# Side-chain preferences of an antibody Fv against a methylated-DNA–[protein]-cysteine S-methyltransferase

A tryptophan on a target helix, met by aromatic side chains of the antibody, marks this binding site. Beside it lie a loop and a second helix bearing acidic residues and a histidine. The target is methylated-DNA–[protein]-cysteine S-methyltransferase from an Anaerolineae bacterium, possibly a single domain of it. All structures and effects described here come from computational prediction, not measurement.

Target sequence: MPDFYGQVYALVRAIPPGQVLNYGAVAAWLGQPRAARAVGYALNRLPPGSDIPWHRVVGKRGSQGKISLRAFQYSVEEQIARLRAEGVVFDAEAQFPLDRYLWQPDPAEVAHLLKTTSEADAAPPSPPTATNHSSDG

Starting Fv: VH: QVQLVQSGAEVKKPGASVKVSCKASGYTFTNAATHWVRQAPGQGLEWMGYIFFRSGDAEYNQKFKDRVTMTRDTSTSTVYMELSSLRSEDTAVYYCARRASLGSQELYWGQGTLVTVSS VL: DVVMTQSPLSLPVTLGQPASISCRSSQSLLYYPGKTFLHWFQQRPGQSPRRLIYKVSNRLSGVPDRFSGSGSGTDFTLKISRVEAEDVGVYYCSQETPNSVTFGGGTKVEIK

Structure prediction before any mutation:
């Protein structure tokens, strides 16, 4: 696959703590509004211990966010726990109002993320020049 | 609250250049763009361009692309806009504006910098 | 290039009465399904502008609920249900794309 998976990772990395995107919204921001399933496939290919915040990508049912099994290597309970730690409030059905937590970036910011990180995120950091983890905000 | 503090007013002659600064208080490393917008006396708002603080990448309004340069200094949390070959119609208040973060919808504006171009 | 046209340019209003400001774009502002990056700004006399409404209809925190935005495609409206003295100023619509921002010409709201 060309850059689609790398674009998913770049966009998802930028989702702020306590905010989310649904799979369809990720696909739509990437100009592929019908590719929600492919977003799930991309997230399933993340290596164990990835710092990409896959837990901030959720399923959608009507106006509600819900935890989806599209990232089948991760447990529903783990995703809920991570989102709760970031301030997301779930109801008794393990859902939440999507519009309250939906990340709404500007078009320039998304375009910039996809432009700059498509090369940077494709190259894994090496130990001697490891990315300074304190310098990334 | 993010505060954007701009440099003071400037008086320039036609043909000169001006460099306006915009300094953010607190943590300034963000993926959000900083925009520059100007307003000539009695006129509306005109977008000049934006710069991303972390990368230094900029995008300019085609009207100004030959005369505007935006830069940043990460050590001082400051963004700059430089406009060259000044004309009398460049007399305006110049504003910087940005969001506090990609998660914020509020847009914070500097106080504005009056640049007067007169012979 | 997207051109944003506001009307009216000047809007004298009696206190407590409604005000309505129109913004029309030269082309559809639908960036992709369900996304329109049309914003409204207020500039009070002698102050920097501030954003009131983002993405057509979303009020920012601290913006009174008498302000509302609506519209789609090329036609957008800002309404003030009951104008108050502090609402005096110039109102601008704007649109954005990944590499361009365009403002309307402004609408001056004043109390008569």
């Amino acid at each position: 696959m060309p850059d689609f998976y790398g674009q998913v990772y770049a966009l998802v990395r930028a989702i702020p703590p306590g905010q989310v995107l649904n799979y369809g919204a990720v696909a739509a921001w990437l100009g592929q509004p019908r590719a929600a399933r492919a977003v799930g496939y991309a997230l399933n290919r993340l290596p164990p211990g990835s710092d990409i915040p896959w837990h901030r990508v959720v399923g959608k049912r009507g106006s509600q966010g819900k935890i989806s099994l599209r990232a089948f290597q991760y447990s529903v309970e783990e995703q809920i726990a991570r989102l709760r730690a970031e301030g997301v409030v779930f109801d008794a059905e393990a859902q939440f109002p999507l519009d309250r937590y939906l990340w709404q970036p500007d078009p320039a910011e998304v375009a910039h993320l996809l432009k700059t990180t498509s090369e940077a995120d494709a190259a894994p950091p090496s130990p001697p020049t490891a990315t300074n983890h304190s310098s990334d905000g | 609250q993010v505060q954007l503090v701009q440099s003071g007013a400037e008086v320039k002659k036609p043909g000169a250049s001006v460099k306006v600064s915009c300094k953010a208080s607190g943590y300034t490393f963000t993926n959000a763009a900083t925009h520059w917008v100007r307003q000539a006396p009695g006129q509306g708002l005109e977008w000049m361009g934006y710069i991303f603080f972390r990368s230094g990448d900029a995008e300019y309004n085609q009207k100004f692309k030959d005369r505007v340069t935006m830069t940043r200094d990460t050590s001082t949390s400051t963004v700059y806009m430089e406009l060259s070959s000044l004309r009398s119609e460049d007399t305006a208040v110049y504003y910087c504006a940005r969001r506090a973060s990609l998660g914020s919808q509020e847009l914070y504006w500097g106080q504005g910098t009056l640049v007067t171009v007169s012979s | 290039d997207v051109v944003m046209t506001q009307s009216p340019l000047s809007l004298p209003v009696t206190l407590g009465q409604p005000a309505s400001i129109s913004c029309r774009s030269s082309q559809s502002l639908l960036y992709y399904p369900g996304k329109t990056f049309l914003h409204w700004f207020q500039q009070r006399p002698g102050q920097s502008p501030r954003r009131l409404i983002y993405k057509v209809s979303n009020r920012l925190s601290g913006v009174p609920d008498r302000f509302s935005g609506s519209g789609s495609g090329t036609d957008f409206t800002l309404k003030i249900s009951r104008v108050e003295a502090e609402d005096v100023g110039v109102y601008y619509c704007s649109q954005e794309t990944p590499n361009s921002v365009t403002f309307g010409g402004g609408t001056k709201v004043e109390i008569k």

HC and LC denote the binder's heavy and light chains, each numbered sequentially. Every design is built on and compared with the reference, meaning the best design so far, initially the starting Fv.

## The CDR-H2 face and the light-chain contacts

The first design carries HC Y50K, replacing a tyrosine that rests against target A108. If this swap is made, binding is predicted to be far poorer. The variant cannot be placed reliably, so its contacts are unknown. A flexible, charged lysine is probably a poor substitute for a ring covering an alanine methyl group.

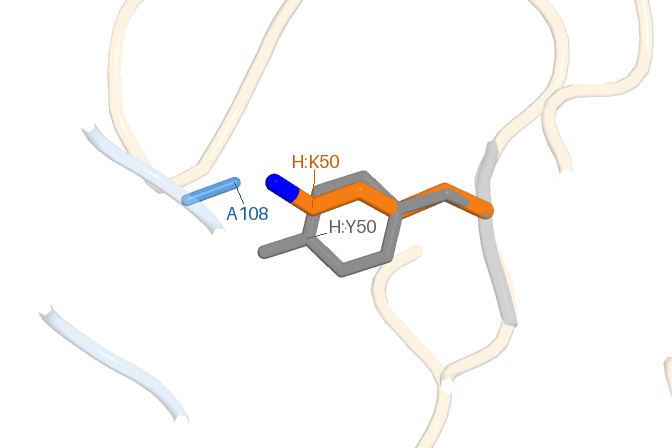
HC Y50K, overlaid on the earlier pose near target A108, with the old side chain gray, the new one orange and target residues blue. In every panel, a dashed line is a polar contact in that particular model; the discussion ignores those that don't recur across predictions.

HC A33Y/F52Q alters an alanine that grazes target E109 and a phenylalanine lying against target E109 and H112. Predicted binding, given this pair, drops sharply. No dependable pose emerges. Crowding by the tyrosine, loss of the phenyl ring or both could be responsible.

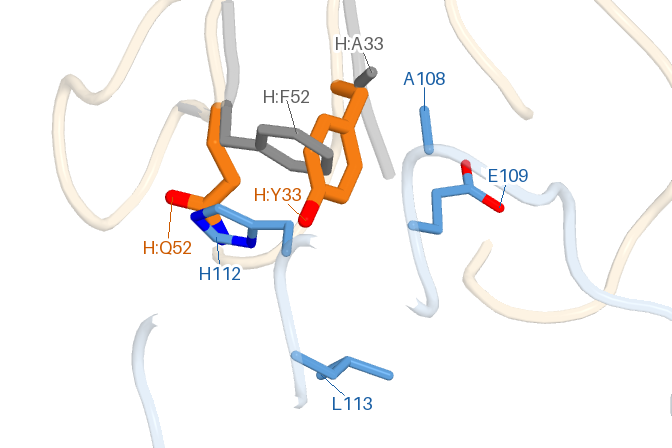
HC A33Y/F52Q, overlaid on the earlier pose, with target A108, E109, H112 and L113.

In LC K55Y/E96M, the original lysine hydrogen-bonds to the backbone of target Q104 and P105, while the glutamate touches target P107 and sits close to the like charge of target D106. This variant's modelled grip is looser than before. LC Y55 still touches Q104 but keeps only the bond to P105, and LC M96 contacts D106 and P107. Nearby, LC Y32 trades target A28 for G31, and LC P33 meets target W29. Any relief of charge repulsion seems insufficient to offset the other changes, though neither swap is isolated.

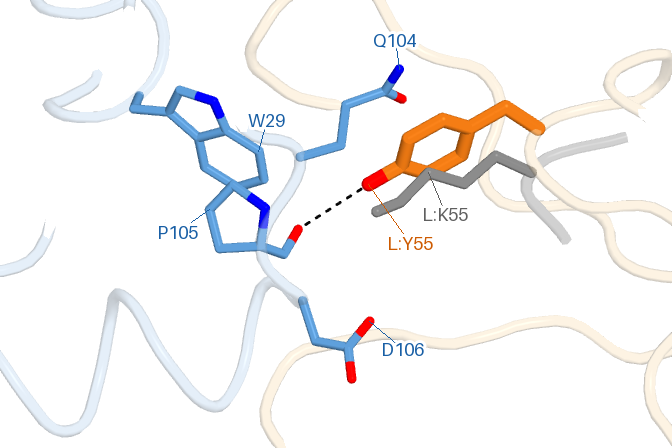
LC K55Y with target W29, Q104, P105 and D106.

The next design combines HC A33E, at the alanine near target E109, with LC P98L, at a proline seated against target P107 and A111. With both swaps, binding is likely to be comparable, and the reference is kept. The pose shifts: HC E33 meets target A108, LC L98 additionally reaches target W29 and V110, and HC A58 and E59 engage target K115. However, HC S55 loses its hydrogen bond to target H112, HC R99 its salt bridge to target E109, and HC L102 its backbone bond to target W103. Gains and losses appear to cancel.

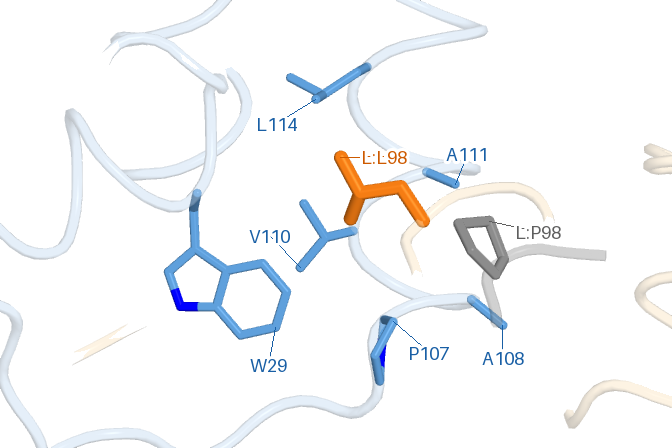
LC P98L with target W29, P107, A108, V110, A111 and L114.

HC F52I changes only the phenylalanine beside target E109 and H112. Computed binding falls, and the pose becomes uncertain. Because isoleucine is also hydrophobic, the result suggests that shape matters: a flat ring can lie along a histidine in a way that a branched chain cannot.

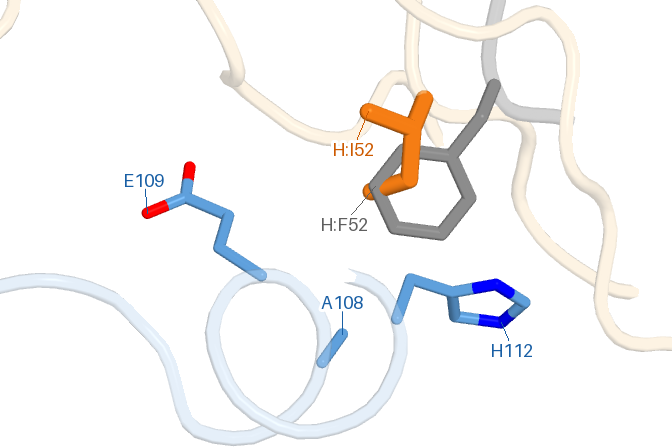
HC F52I with target A108, E109 and H112.

## Around the target's acidic pair

HC R99Q/LC Y31M replaces the arginine that forms salt bridges with target D106 and E109, along with a tyrosine lying against target W29 and P107. The variant's predicted hold is much weaker than before. Its placement is unresolved. Glutamine cannot balance the carboxylates and methionine has no ring to set against the proline, so either loss could contribute.

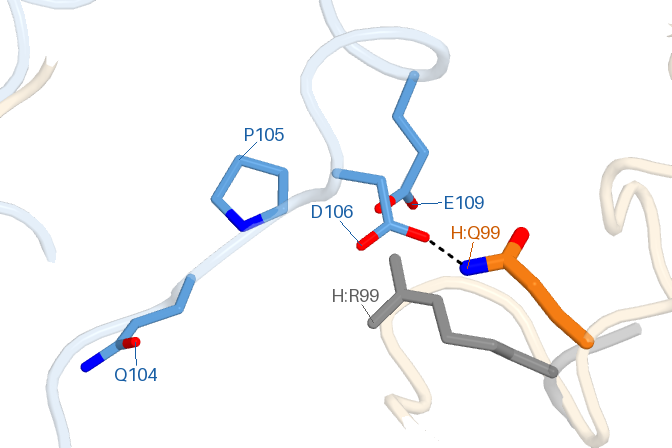
HC R99Q with target Q104, P105, D106 and E109.

HC R99K/LC E96R changes the same bridging arginine and the glutamate next to target D106 and P107. If both swaps are made, binding is expected to be far worse, and no reliable complex is obtained. An arginine near D106 looks complementary, but it may crowd the site or repel HC 99, which addresses the same aspartate. This design alone cannot separate that possibility from an effect of the shorter lysine.

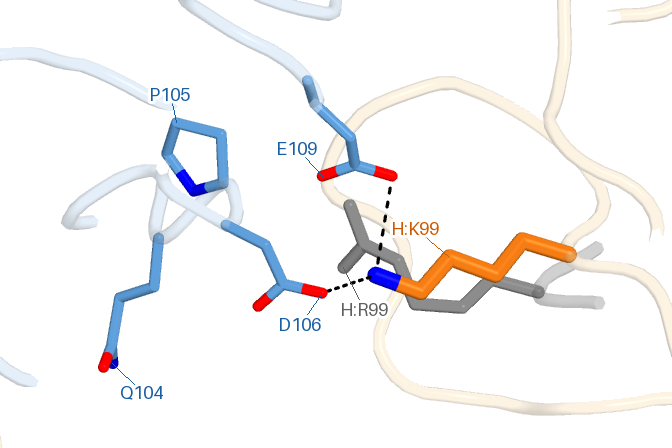
HC R99K with target Q104, P105, D106 and E109.

HC F52D/LC F37W exchanges the ring at target E109 and H112 and another that contacts target W29 and P107. Modelled binding drops steeply, leaving no trustworthy pose. The aspartate would bring negative charge toward E109, and the tryptophan may be too large for its space, but their shares are unknown.

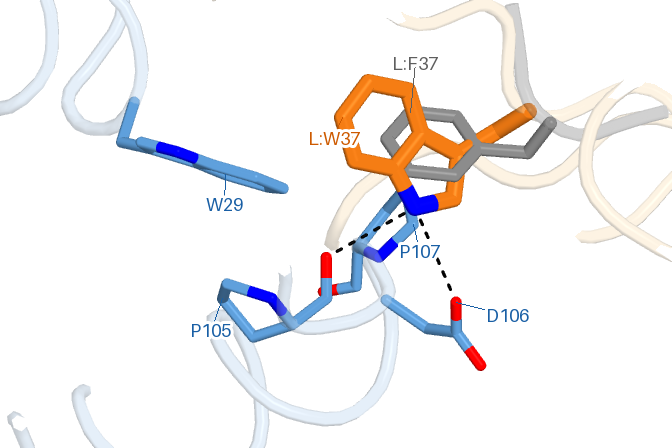
LC F37W with target W29, P105, D106 and P107.

HC F52L/LC E96D revisits the phenylalanine at target E109 and H112 and shortens the glutamate beside target D106 and P107. The predicted grip is far looser than the reference's. The new contacts cannot be established. Loss of the ring is a plausible cause, as with isoleucine, although the aspartate may also matter, since it keeps the charge with less reach toward P107.

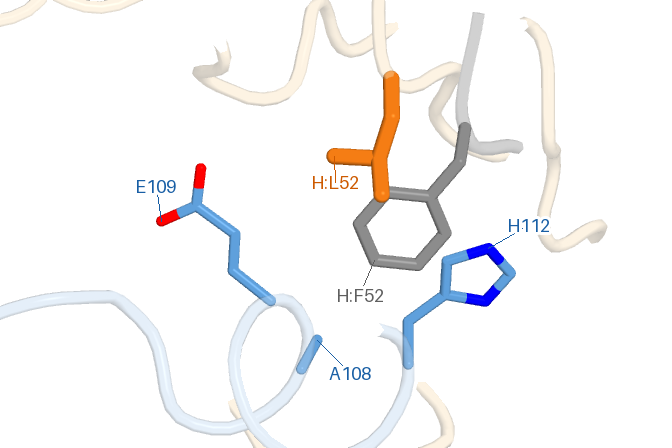
HC F52L with target A108, E109 and H112.

## The heavy-chain loops and the margins of the site

In HC F53L/G103A, the phenylalanine has no consistent target contact, and the glycine hydrogen-bonds through its backbone to target Q19. With these swaps, binding is likely to be better, and this design becomes the reference. HC A103 keeps the Q19 bond and adds contact with target P16, whereas HC L53 remains unengaged and LC Y32 leaves target A28. A methyl group against the proline is an attractive explanation, but an indirect effect of the leucine is not excluded.

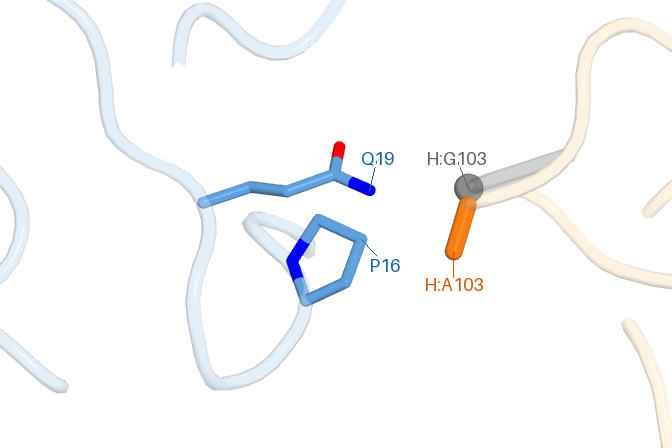
HC G103A, with the old binder overlaid on the new pose, near target P16 and Q19.

HC N31R/R99K changes an asparagine that brushes target E109 and L113, and the arginine that bridges target D106 and E109 and now also bonds to the target Q104 backbone. Predicted binding rises, and both swaps are carried forward. In a shifted pose, HC K99 keeps the salt bridges without the Q104 bond, and HC R31 only skims target A14, E109 and L113. HC F52 gains target A108 while LC P98 loses target A111. These contacts do not clearly explain the gain, though extra positive charge near E109 may help. Lysine is evidently acceptable here, which makes LC E96R the likelier problem in the earlier pairing.

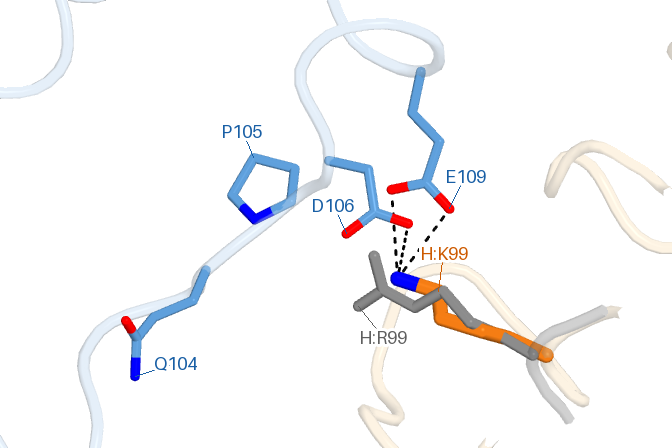
HC R99K with target Q104, P105, D106 and E109.

LC P33A replaces a proline that only just reaches target A28. The variant's computed grip is about as tight as before, and the swap is not retained. The alanine settles against target A28 and W29, suggesting that either small nonpolar residue serves at this edge.

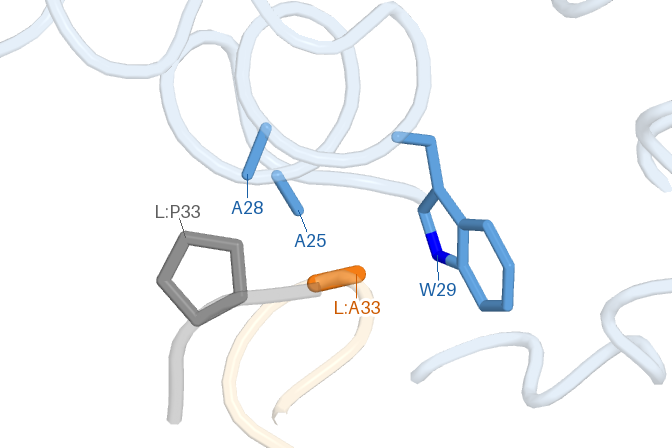
LC P33A, with the old binder overlaid on the new pose, near target A25, A28 and W29.

HC F52L/S104D alters the phenylalanine, now against target A108, E109 and H112, and a serine in marginal contact with target N132. If this pair is introduced, binding is predicted to be much poorer, with no well-defined pose. The result again fits a need for the ring at HC 52, although the added acid in CDR-H3 could also be costly.

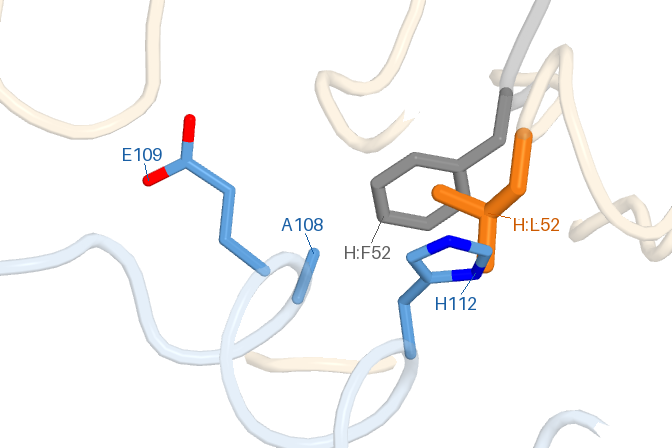
HC F52L with target A108, E109 and H112.

HC K99Y/LC F37Y replaces the lysine paired with target D106 and E109 and adds a hydroxyl to the ring near target W29 and P107. Expected binding declines sharply, and the variant cannot be positioned with confidence. Removing the positive charge is a likely cause, consistent with the glutamine design, but the hydroxyl's effect is not separable.

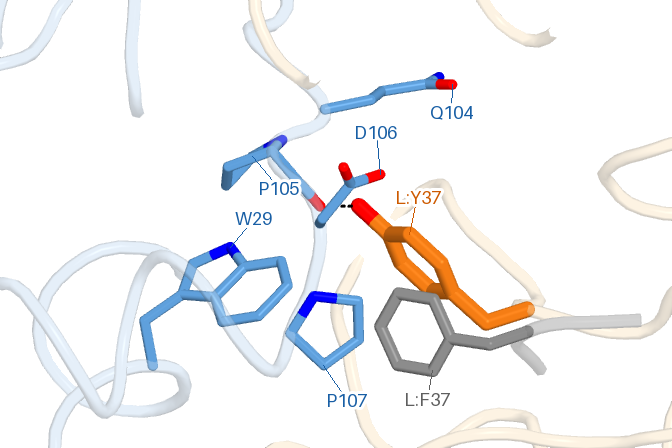
LC F37Y with target W29, Q104, P105, D106 and P107.

## The light-chain rim

LC Y32R swaps a tyrosine that, in the current reference, leans on target A28. The variant's modelled grip is tighter than before, making it the new reference. The arginine lies against target W29 and G31 and hydrogen-bonds to the W29 backbone. As the pose shifts, LC P98 regains target A111, HC F52 loses target A108, and LC F37 loses W29. Backbone carbonyls at the end of a helix often lack partners, so a long, positively charged donor probably suits this spot.

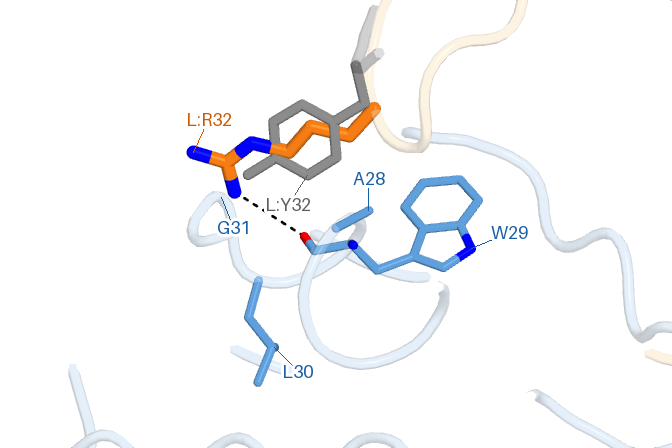
LC Y32R with target A28, W29, L30 and G31.

LC K55R lengthens a lysine that hydrogen-bonds to target Q104. Binding is likely to be much the same, so the reference stands. The arginine keeps that bond and rests against Q104, but the salt bridge between HC E59 and target K115 is lost. Either basic residue seems able to serve Q104.

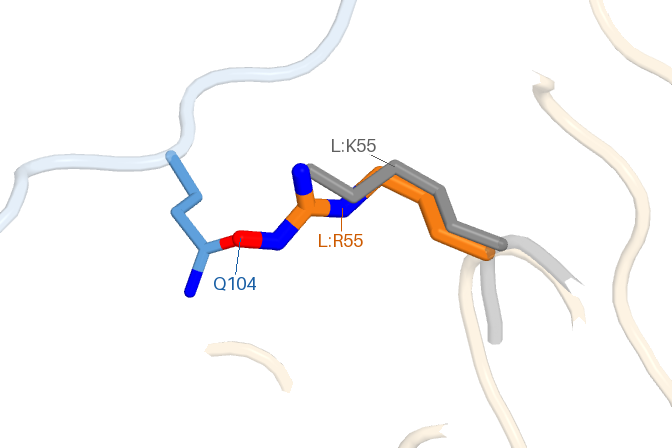
LC K55R with target Q104.

## The interface as a whole

The best design carries HC N31R/F53L/R99K/G103A and LC Y32R. It is predicted to bind far better than the starting Fv, and its interface is modelled with confidence.

Final Fv: VH: QVQLVQSGAEVKKPGASVKVSCKASGYTFTRAATHWVRQAPGQGLEWMGYIFLRSGDAEYNQKFKDRVTMTRDTSTSTVYMELSSLRSEDTAVYYCARKASLASQELYWGQGTLVTVSS VL: DVVMTQSPLSLPVTLGQPASISCRSSQSLLYRPGKTFLHWFQQRPGQSPRRLIYKVSNRLSGVPDRFSGSGSGTDFTLKISRVEAEDVGVYYCSQETPNSVTFGGGTKVEIK

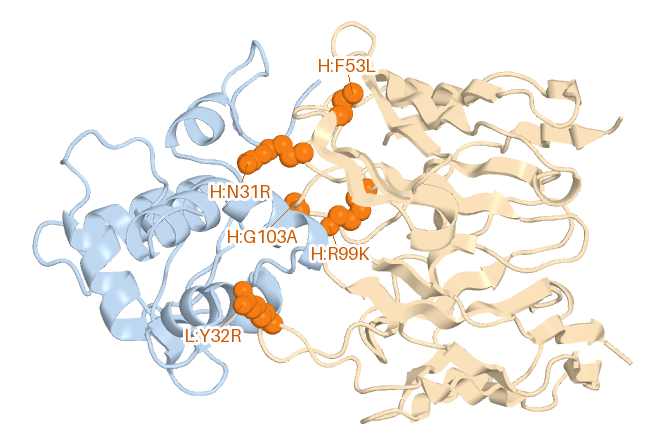
The final complex, with the target pale blue, the binder pale orange and side chains that differ from the start shown as orange spheres.

The predictions favor aromatic rings along the target helix spanning P107 to H112. The clearest cases are HC Y50 against target A108 and HC F52 against target E109 and H112. LC Y31 and F37 cover target P107, though their importance is less certain because they change only in pairs. Target D106 and E109 call for a positive side chain at HC 99, with lysine in the best design.

At the margins, the models favor arginine at LC 32 for the target W29 backbone, lysine or arginine at LC 55 for target Q104, and proline or alanine at LC 33. Alanine at HC 103 fits against target P16, although its benefit, like that of HC R31 and L53, is not isolated. Polar contacts complete the interface: HC S55 and D57 with target H112, HC E59 with target K115, and CDR-H3 with target Q19, W103 and Q104.

The predictions argue against lysine at HC 50, nonaromatic residues at HC 52 and, on paired evidence, neutral residues at HC 99. They also give no support to replacing LC E96: despite its like charge near target D106, every design that changes it is predicted to bind less well, always in company with another swap.